Researcher: The target is the host range and adsorption protein, with this sequence: MITLKKAGGIGRSLAILWAWERLEKPDDFDDWTEWANHVDRIMDDSELDERLVLSNGEPIGYIAYDFGECIHRIGTIMNISMMVMKPGHKMTREVWSAIRERAVHESCSWVARGQHLPGGHMKTIYTEV

The starting minibinder is: MSFFEKVIKEVKKYIRKAKDYEKQNEEDDPSDKEKIEDIILAISILIELLVRFFKLLIKEAKQ

This is the structural model for those sequences.
Amino acid sequence: MITLKKAGGIGRSLAILWAWERLEKPDDFDDWTEWANHVDRIMDDSELDERLVLSNGEPIGYIAYDFGECIHRIGTIMNISMMVMKPGHKMTREVWSAIRERAVHESCSWVARGQHLPGGHMKTIYTEV
Amino acid sequence: MSFFEKVIKEVKKYIRKAKDYEKQNEEDDPSDKEKIEDIILAISILIELLVRFFKLLIKEAKQ
Repeated sequence: MITLKKAGGIGRSLAILWAWERLEKPDDFDDWTEWANHVDRIMDDSELDERLVLSNGEPIGYIAYDFGECIHRIGTIMNISMMVMKPGHKMTREVWSAIRERAVHESCSWVARGQHLPGGHMKTIYTEV
Repeated sequence: MSFFEKVIKEVKKYIRKAKDYEKQNEEDDPSDKEKIEDIILAISILIELLVRFFKLLIKEAKQ
């Protein structure tokens, strides 16, 4: 059973460590503490909804998102700003389904997330809900 | 800042964050069962944080 639960500050910190362990941290930062403090500052000033992804009550992932509109698409978009899976876990269909159900509950038409590409590029993937 | 000072700072940061998590959950849904489940979750998150953090520090010390 996949559920989404409010992460709180300790859930965010766990996700930052997961990302660091998976080598998904930005190059600008020399150590985990520096990056974690930067993320905390940004996220504390945001209105992002931060959720732990629980599998039978066990944290296996984290997402941070908000809702908005853009000029290129009709309807509300769920914008995922940060998404991290626990090492050894991946973005399964069940995890994605839980995210989509949250987006449907909030009357979103799209879910947007970033995908890292070779060479330091990034694209935004829009998935119709 | 020495290696041990960094560790102590991070432990204090996580203790503060765990208190914030507990306070936040009490405001959202205060039933006795849900409070206990939230506390268990917070403790499990803190334990995993400490384990993974010490693993990171050991890895960095080997370099």

How does it sit?

Modeller: All structures and binding effects here are computed, not measured in a laboratory. The binder leans on its second helix. Its L41, I45 and L49 cover a mostly hydrophobic strip that includes target P59, I10, L14 and L17, while its F53 and L56 reach target W32. Binder D38, E48 and R52 form salt bridges with target K5, K86 and E21, respectively.

Researcher: What does the mutation Y21E do?

Modeller: Y21, on the binder's first helix, has no stable contact with the target, and predicted binding is essentially unchanged. The glutamate finds no partner either, so the baseline stays.

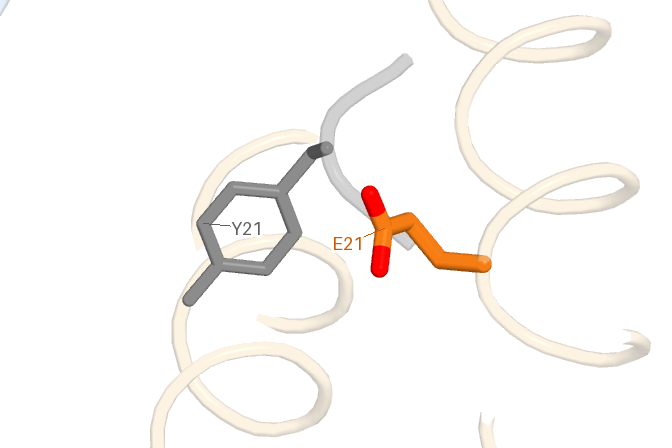
Y21E, with no target residue near enough to draw; close-ups show old side chains in gray, new ones in orange and target residues in blue. Only one of the repeated predictions is pictured each time, with dashes for its possible hydrogen bonds; the description keeps to bonds found in a majority of the models.

Researcher: And K17P/L41M?

Modeller: Binder K17 has no lasting contact, while L41 rests on target K5, L54 and P59. The pair is predicted to weaken binding, and no reliable pose emerges. Proline may disrupt the first helix, but its effect cannot be separated from the methionine's.

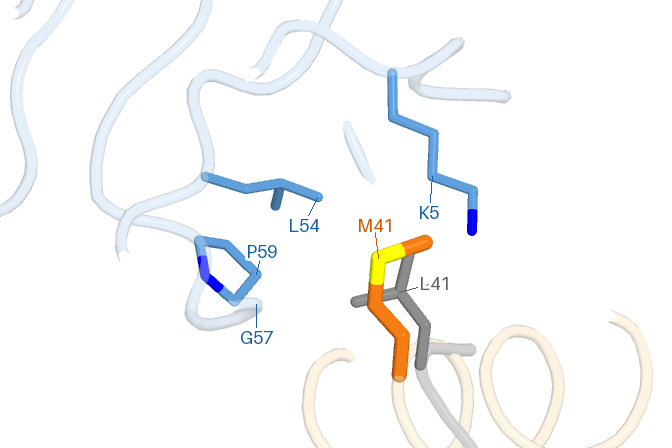
L41M with target K5, L54, G57 and P59.

Researcher: What about F53N, on the second helix?

Modeller: The phenylalanine lies against target W32. Predicted binding is greatly improved, making this variant the baseline. Asparagine still touches W32 and adds a hydrogen bond to it. The first helix gains hydrogen bonds too: binder K17 to target S13 and the G9 backbone, and binder Y21 to the target's K6 backbone. The smaller, polar residue may let both helices settle against the target.

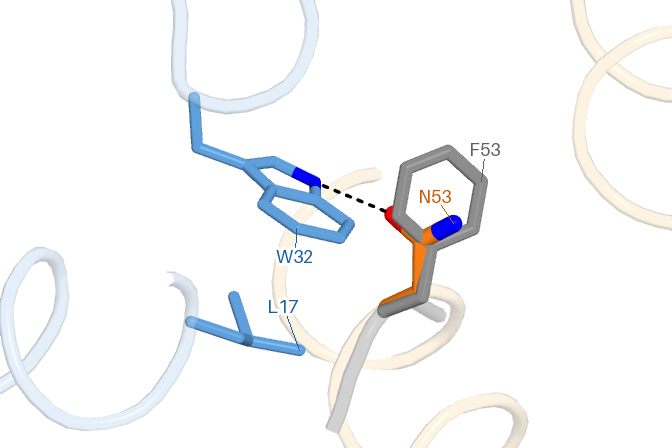
F53N with target L17 and W32.

Researcher: How does Y14V compare with that?

Modeller: Y14, on the binder's first helix, meets target S13 and W32. The variant ranks lower. Valine loses those contacts and the binder shifts, its K6 trading target D31 for D40. A short, branched side chain probably cannot span the same gap.

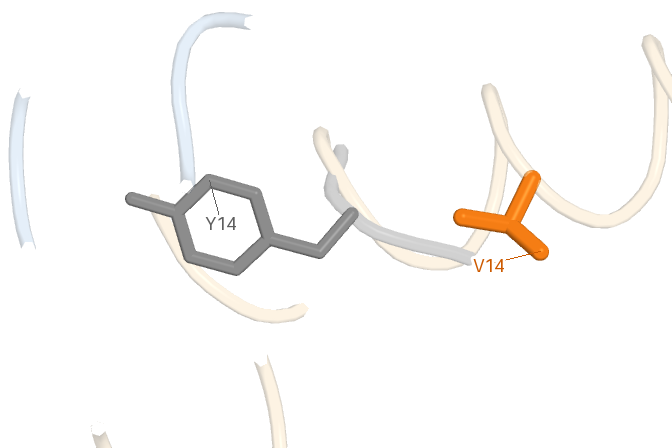
Y14V, with no target residue close enough to show.

Researcher: What happens with K17V?

Modeller: Binder K17 now lies across target G9 and I10, makes the hydrogen bonds just described and pairs with target D40, despite the nearby positive charge of target R12. Predicted binding is sharply reduced. Valine keeps none of this, and other first-helix links to target D31, T33 and N37 disappear. It seems to lack both the reach and the charge for this site.

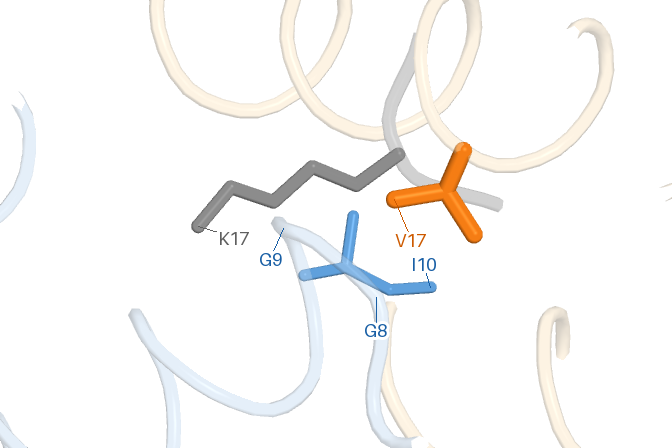
K17V with target G8, G9 and I10.

Researcher: And L46M?

Modeller: L46, on the binder's second helix, only grazes target I10. The variant is expected to be a weaker binder. Methionine grazes I10 too, so the contacts leave the result unexplained.

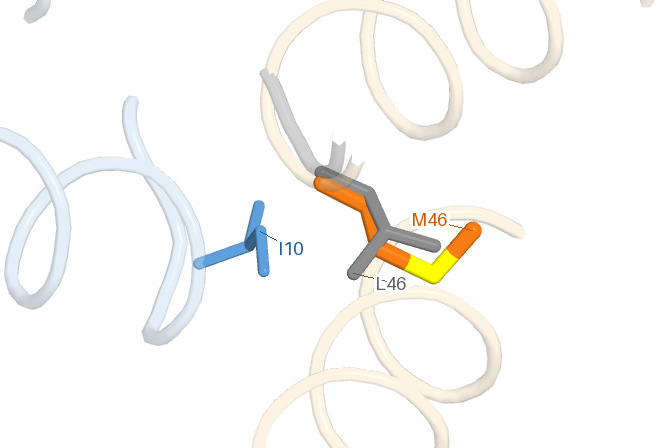
L46M with target I10.

Researcher: What about its neighbour, with I45L?

Modeller: In the baseline, I45 nestles against target I10 and L14. This mutation is predicted to weaken binding considerably. Leucine contacts target L52 and P59 instead, and the first helix loses its links to target T33 and N37. The two side chains are the same size, so the position of the branch probably matters.

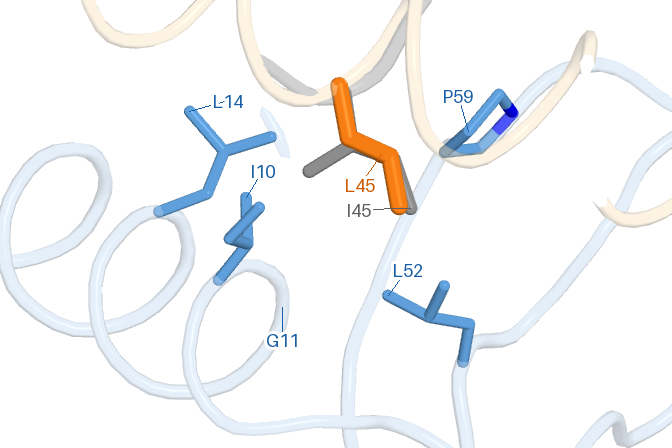
I45L with target I10, G11, L14, L52 and P59.

Researcher: How does Y14F/D28H fare?

Modeller: Binder Y14 sits against target S13 and W32, and binder D28 just brushes target K6. The variant ranks far lower. Neither replacement holds a contact, and the binder moves, bringing its F3 onto target W32 and T33. The tyrosine hydroxyl may matter, though D28H could also be responsible.

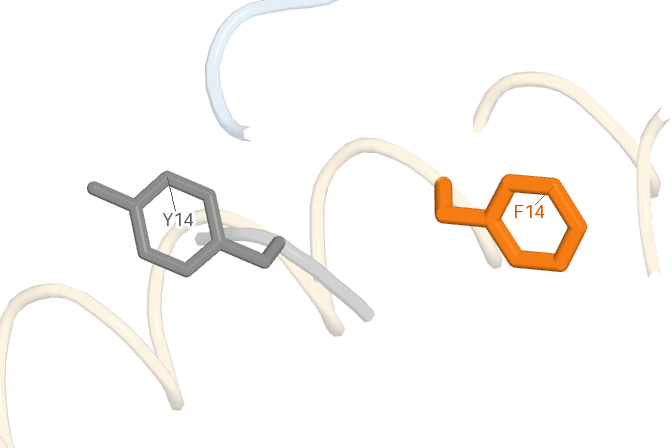
Y14F, with no target residue within drawing range.

Researcher: What does L49M do?

Modeller: L49, on the binder's second helix, contacts target S13, L14 and L17. Predicted binding is reduced. Methionine touches the same residues, and binder I45 even gains target P59, so the contacts offer no explanation. Leucine's less flexible shape may simply fit better.

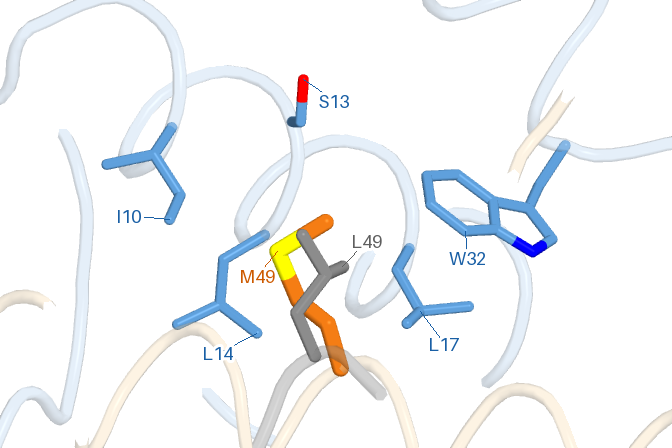
L49M with target I10, S13, L14, L17 and W32.

Researcher: And L41I/L49I?

Modeller: Binder L41 covers target K5, L54 and P59, and L49 covers target S13, L14 and L17. This is expected to be a much weaker binder. I41 retains only K5, I49 meets L14 and W32, and the pose changes. Branching next to the backbone may suit these sites poorly, but neither mutation is tested alone.

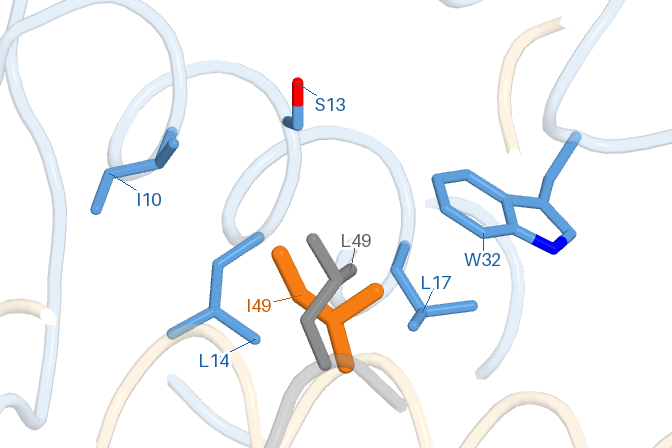
L49I with target I10, S13, L14, L17 and W32.

Researcher: What about K17N?

Modeller: It replaces the lysine that links target G9, I10, S13 and D40. The variant ranks much lower. Asparagine makes no stable contact, and the binder slides into another pose. Polarity alone appears insufficient: like valine, asparagine is short and uncharged.

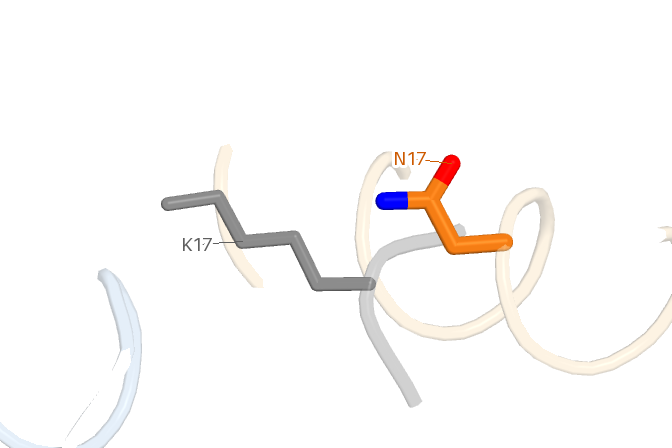
K17N, with no target residue near enough to appear.

Researcher: And K17R?

Modeller: The same lysine goes, with its hydrogen bonds and its salt bridge to target D40. Predicted binding is improved, and this becomes the baseline, carrying F53N along. Arginine preserves the lysine's contacts. Binder K6 gains target T33 and E34, and binder V7 reaches target W32, although binder K13 lets go of target N37. A longer cation with more hydrogen-bond donors may seat the first helix better.

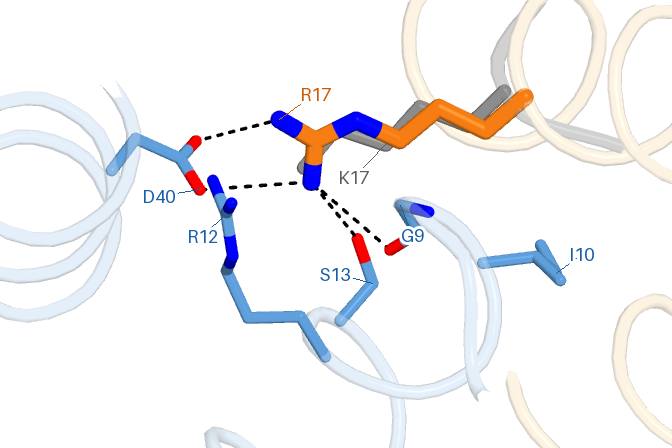
K17R with target G9, I10, R12, S13 and D40.

Researcher: What happens with Y14R/R17Q?

Modeller: Binder Y14 now touches target S13, while R17 spans target G9, I10, S13 and D40. Predicted binding is greatly reduced. Neither new residue engages the target, and binder K6 loses target D31, T33 and E34. That fits a need for a long cation at 17, though Y14R may contribute.

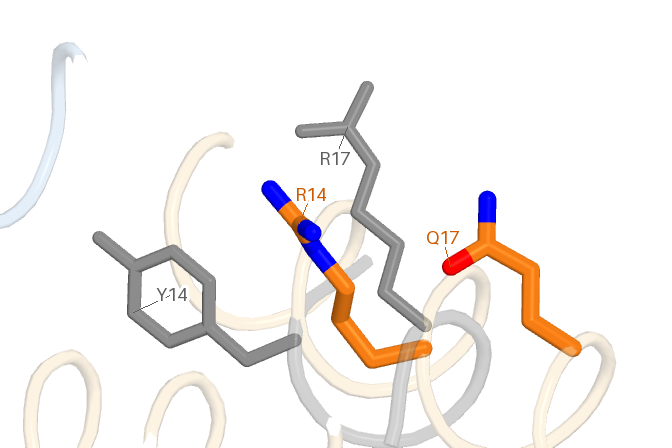
Y14R/R17Q, with no target residue close enough to draw.

Researcher: How about K6N/E48W?

Modeller: Binder K6 pairs with target D31 and E34 and touches T33. Binder E48 lies on target L14, hydrogen-bonds to W18 and pairs with K86. The variant ranks far lower, and its placement is too uncertain to read contacts from. Removing complementary charges from both helices is a plausible cause, as is tryptophan's bulk.

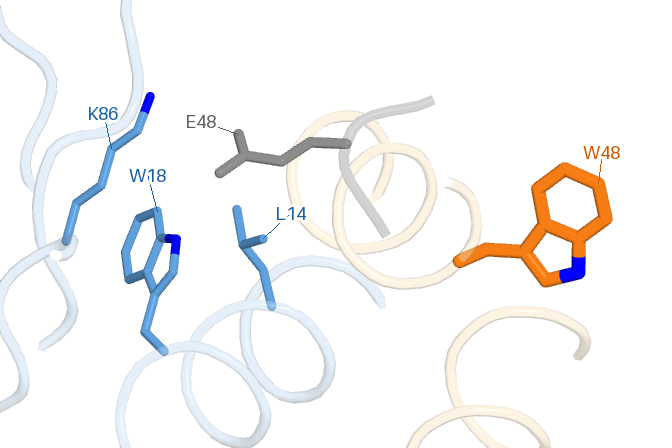
E48W laid onto the baseline's pose, with target L14, W18 and K86.

Researcher: And K6R/I15F?

Modeller: Binder K6 has those same contacts with target D31, T33 and E34, while binder I15 has no steady partner. The pair is predicted to strengthen binding, so both mutations join the baseline. R6 keeps D31, gives up E34 and adds a hydrogen bond to T33, which binder E10 no longer touches. F15 stays off the target. The new bond may help, but so might phenylalanine's packing within the binder, and neither can be credited alone.

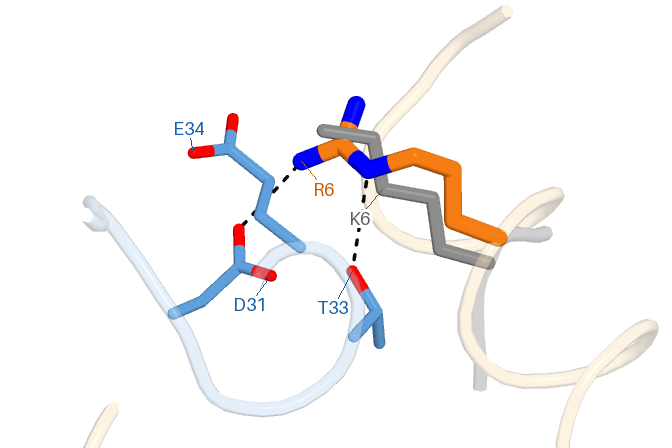
K6R with target D31, T33 and E34.

Researcher: What does E60K do?

Modeller: E60, near the end of the binder's second helix, makes no stable target contact. The variant is expected to be a far weaker binder. Lysine only skims target D30 and D31, and the pose shifts, taking binder R6 from target D31 and T33 to S13 and W32. Perhaps the new positive charge competes for the acidic patch that R6 uses.

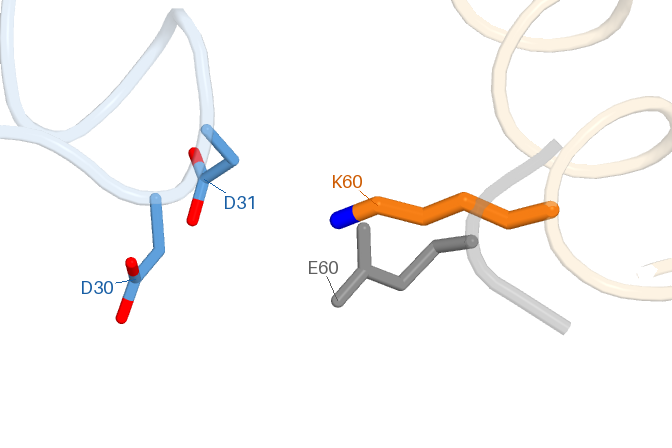
E60K with target D30 and D31.

Researcher: What about E10Q/A18G?

Modeller: Binder E10 sits near the like charge of target D40, and binder A18 touches target I10. Predicted binding is strongly reduced. Neither replacement holds a contact, binder V7 leaves target W32, and binder Y21 loses its packing against target K5. Glycine may loosen the helix as well as removing a methyl group, but E10Q could share the blame.

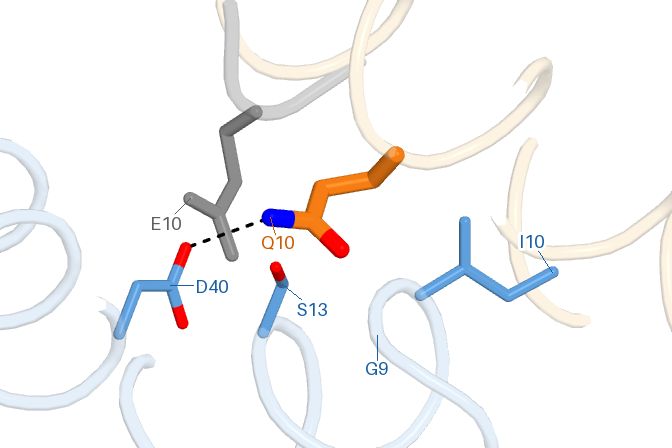
E10Q with target G9, I10, S13 and D40.

Researcher: And E10Q/Y14F?

Modeller: Again E10 is beside target D40, and Y14 rests on target S13. This variant ranks much lower. In a shifted pose, Q10 contacts target G9, I10 and S13, but F14 has no partner and binder R6 leaves target D31 and T33. Relieving an apparent repulsion does not rescue either pair. E10 might help position the binder's nearby positive charges, although its role is never isolated.

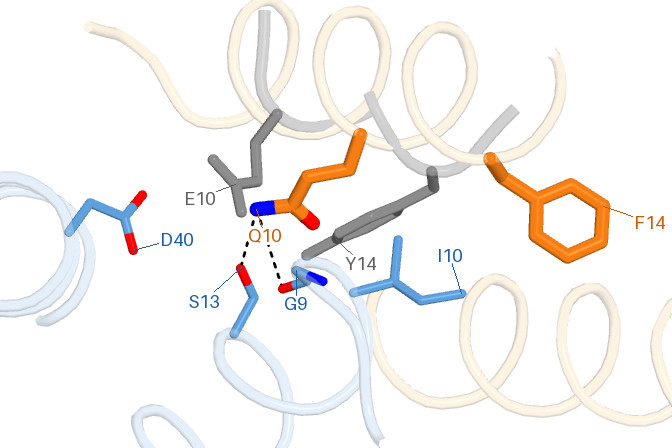
E10Q/Y14F with target G9, I10, S13 and D40.

Researcher: Which design comes out best overall?

Modeller: K6R/I15F/K17R/F53N is expected to be a much stronger binder than the starting design, and its interface is predicted with confidence. Its sequence is: MSFFERVIKEVKKYFRRAKDYEKQNEEDDPSDKEKIEDIILAISILIELLVRNFKLLIKEAKQ

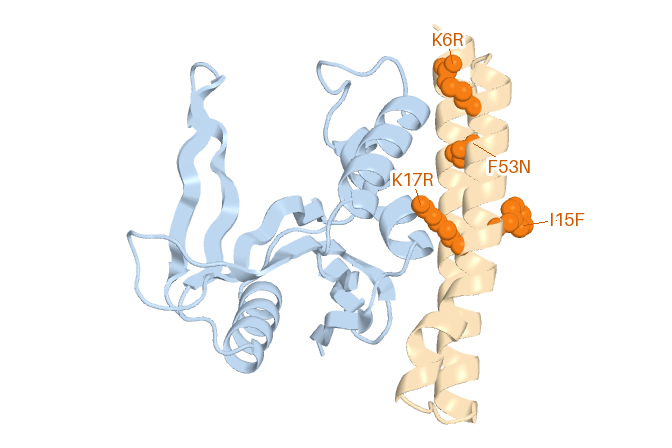
The final complex, with the target pale blue, the binder pale orange and side chains that differ from the start as orange spheres.

Researcher: So what does this target want from a binder?

Modeller: The predictions favor contact through both helices. On the first, they favor a long cation at 17, preferably arginine, reaching target G9, S13 and D40, and a positive residue at 6 beside target D31 and T33. Tyrosine is preferred at 14, against target S13. Binder F3 and V7 meet target W32, and A18 and Y21 meet target I10, so the early tolerance of Y21E may no longer hold.

On the second helix, they favor L41, I45 and L49 along the hydrophobic strip, where even similar side chains rank lower, and asparagine over phenylalanine at 53, beside target W32. Binder L56 covers target W20 and W32, while D38, E48 and R52 keep their salt bridges to target K5, K86 and E21.

The predictions argue against short, neutral residues at 17, methionine at 46 or 49, leucine at 45 and lysine at 60. Proline and glycine in the first helix, and loss of the charges at 6, 10 or 48, also look risky, though those mutations appear only in pairs.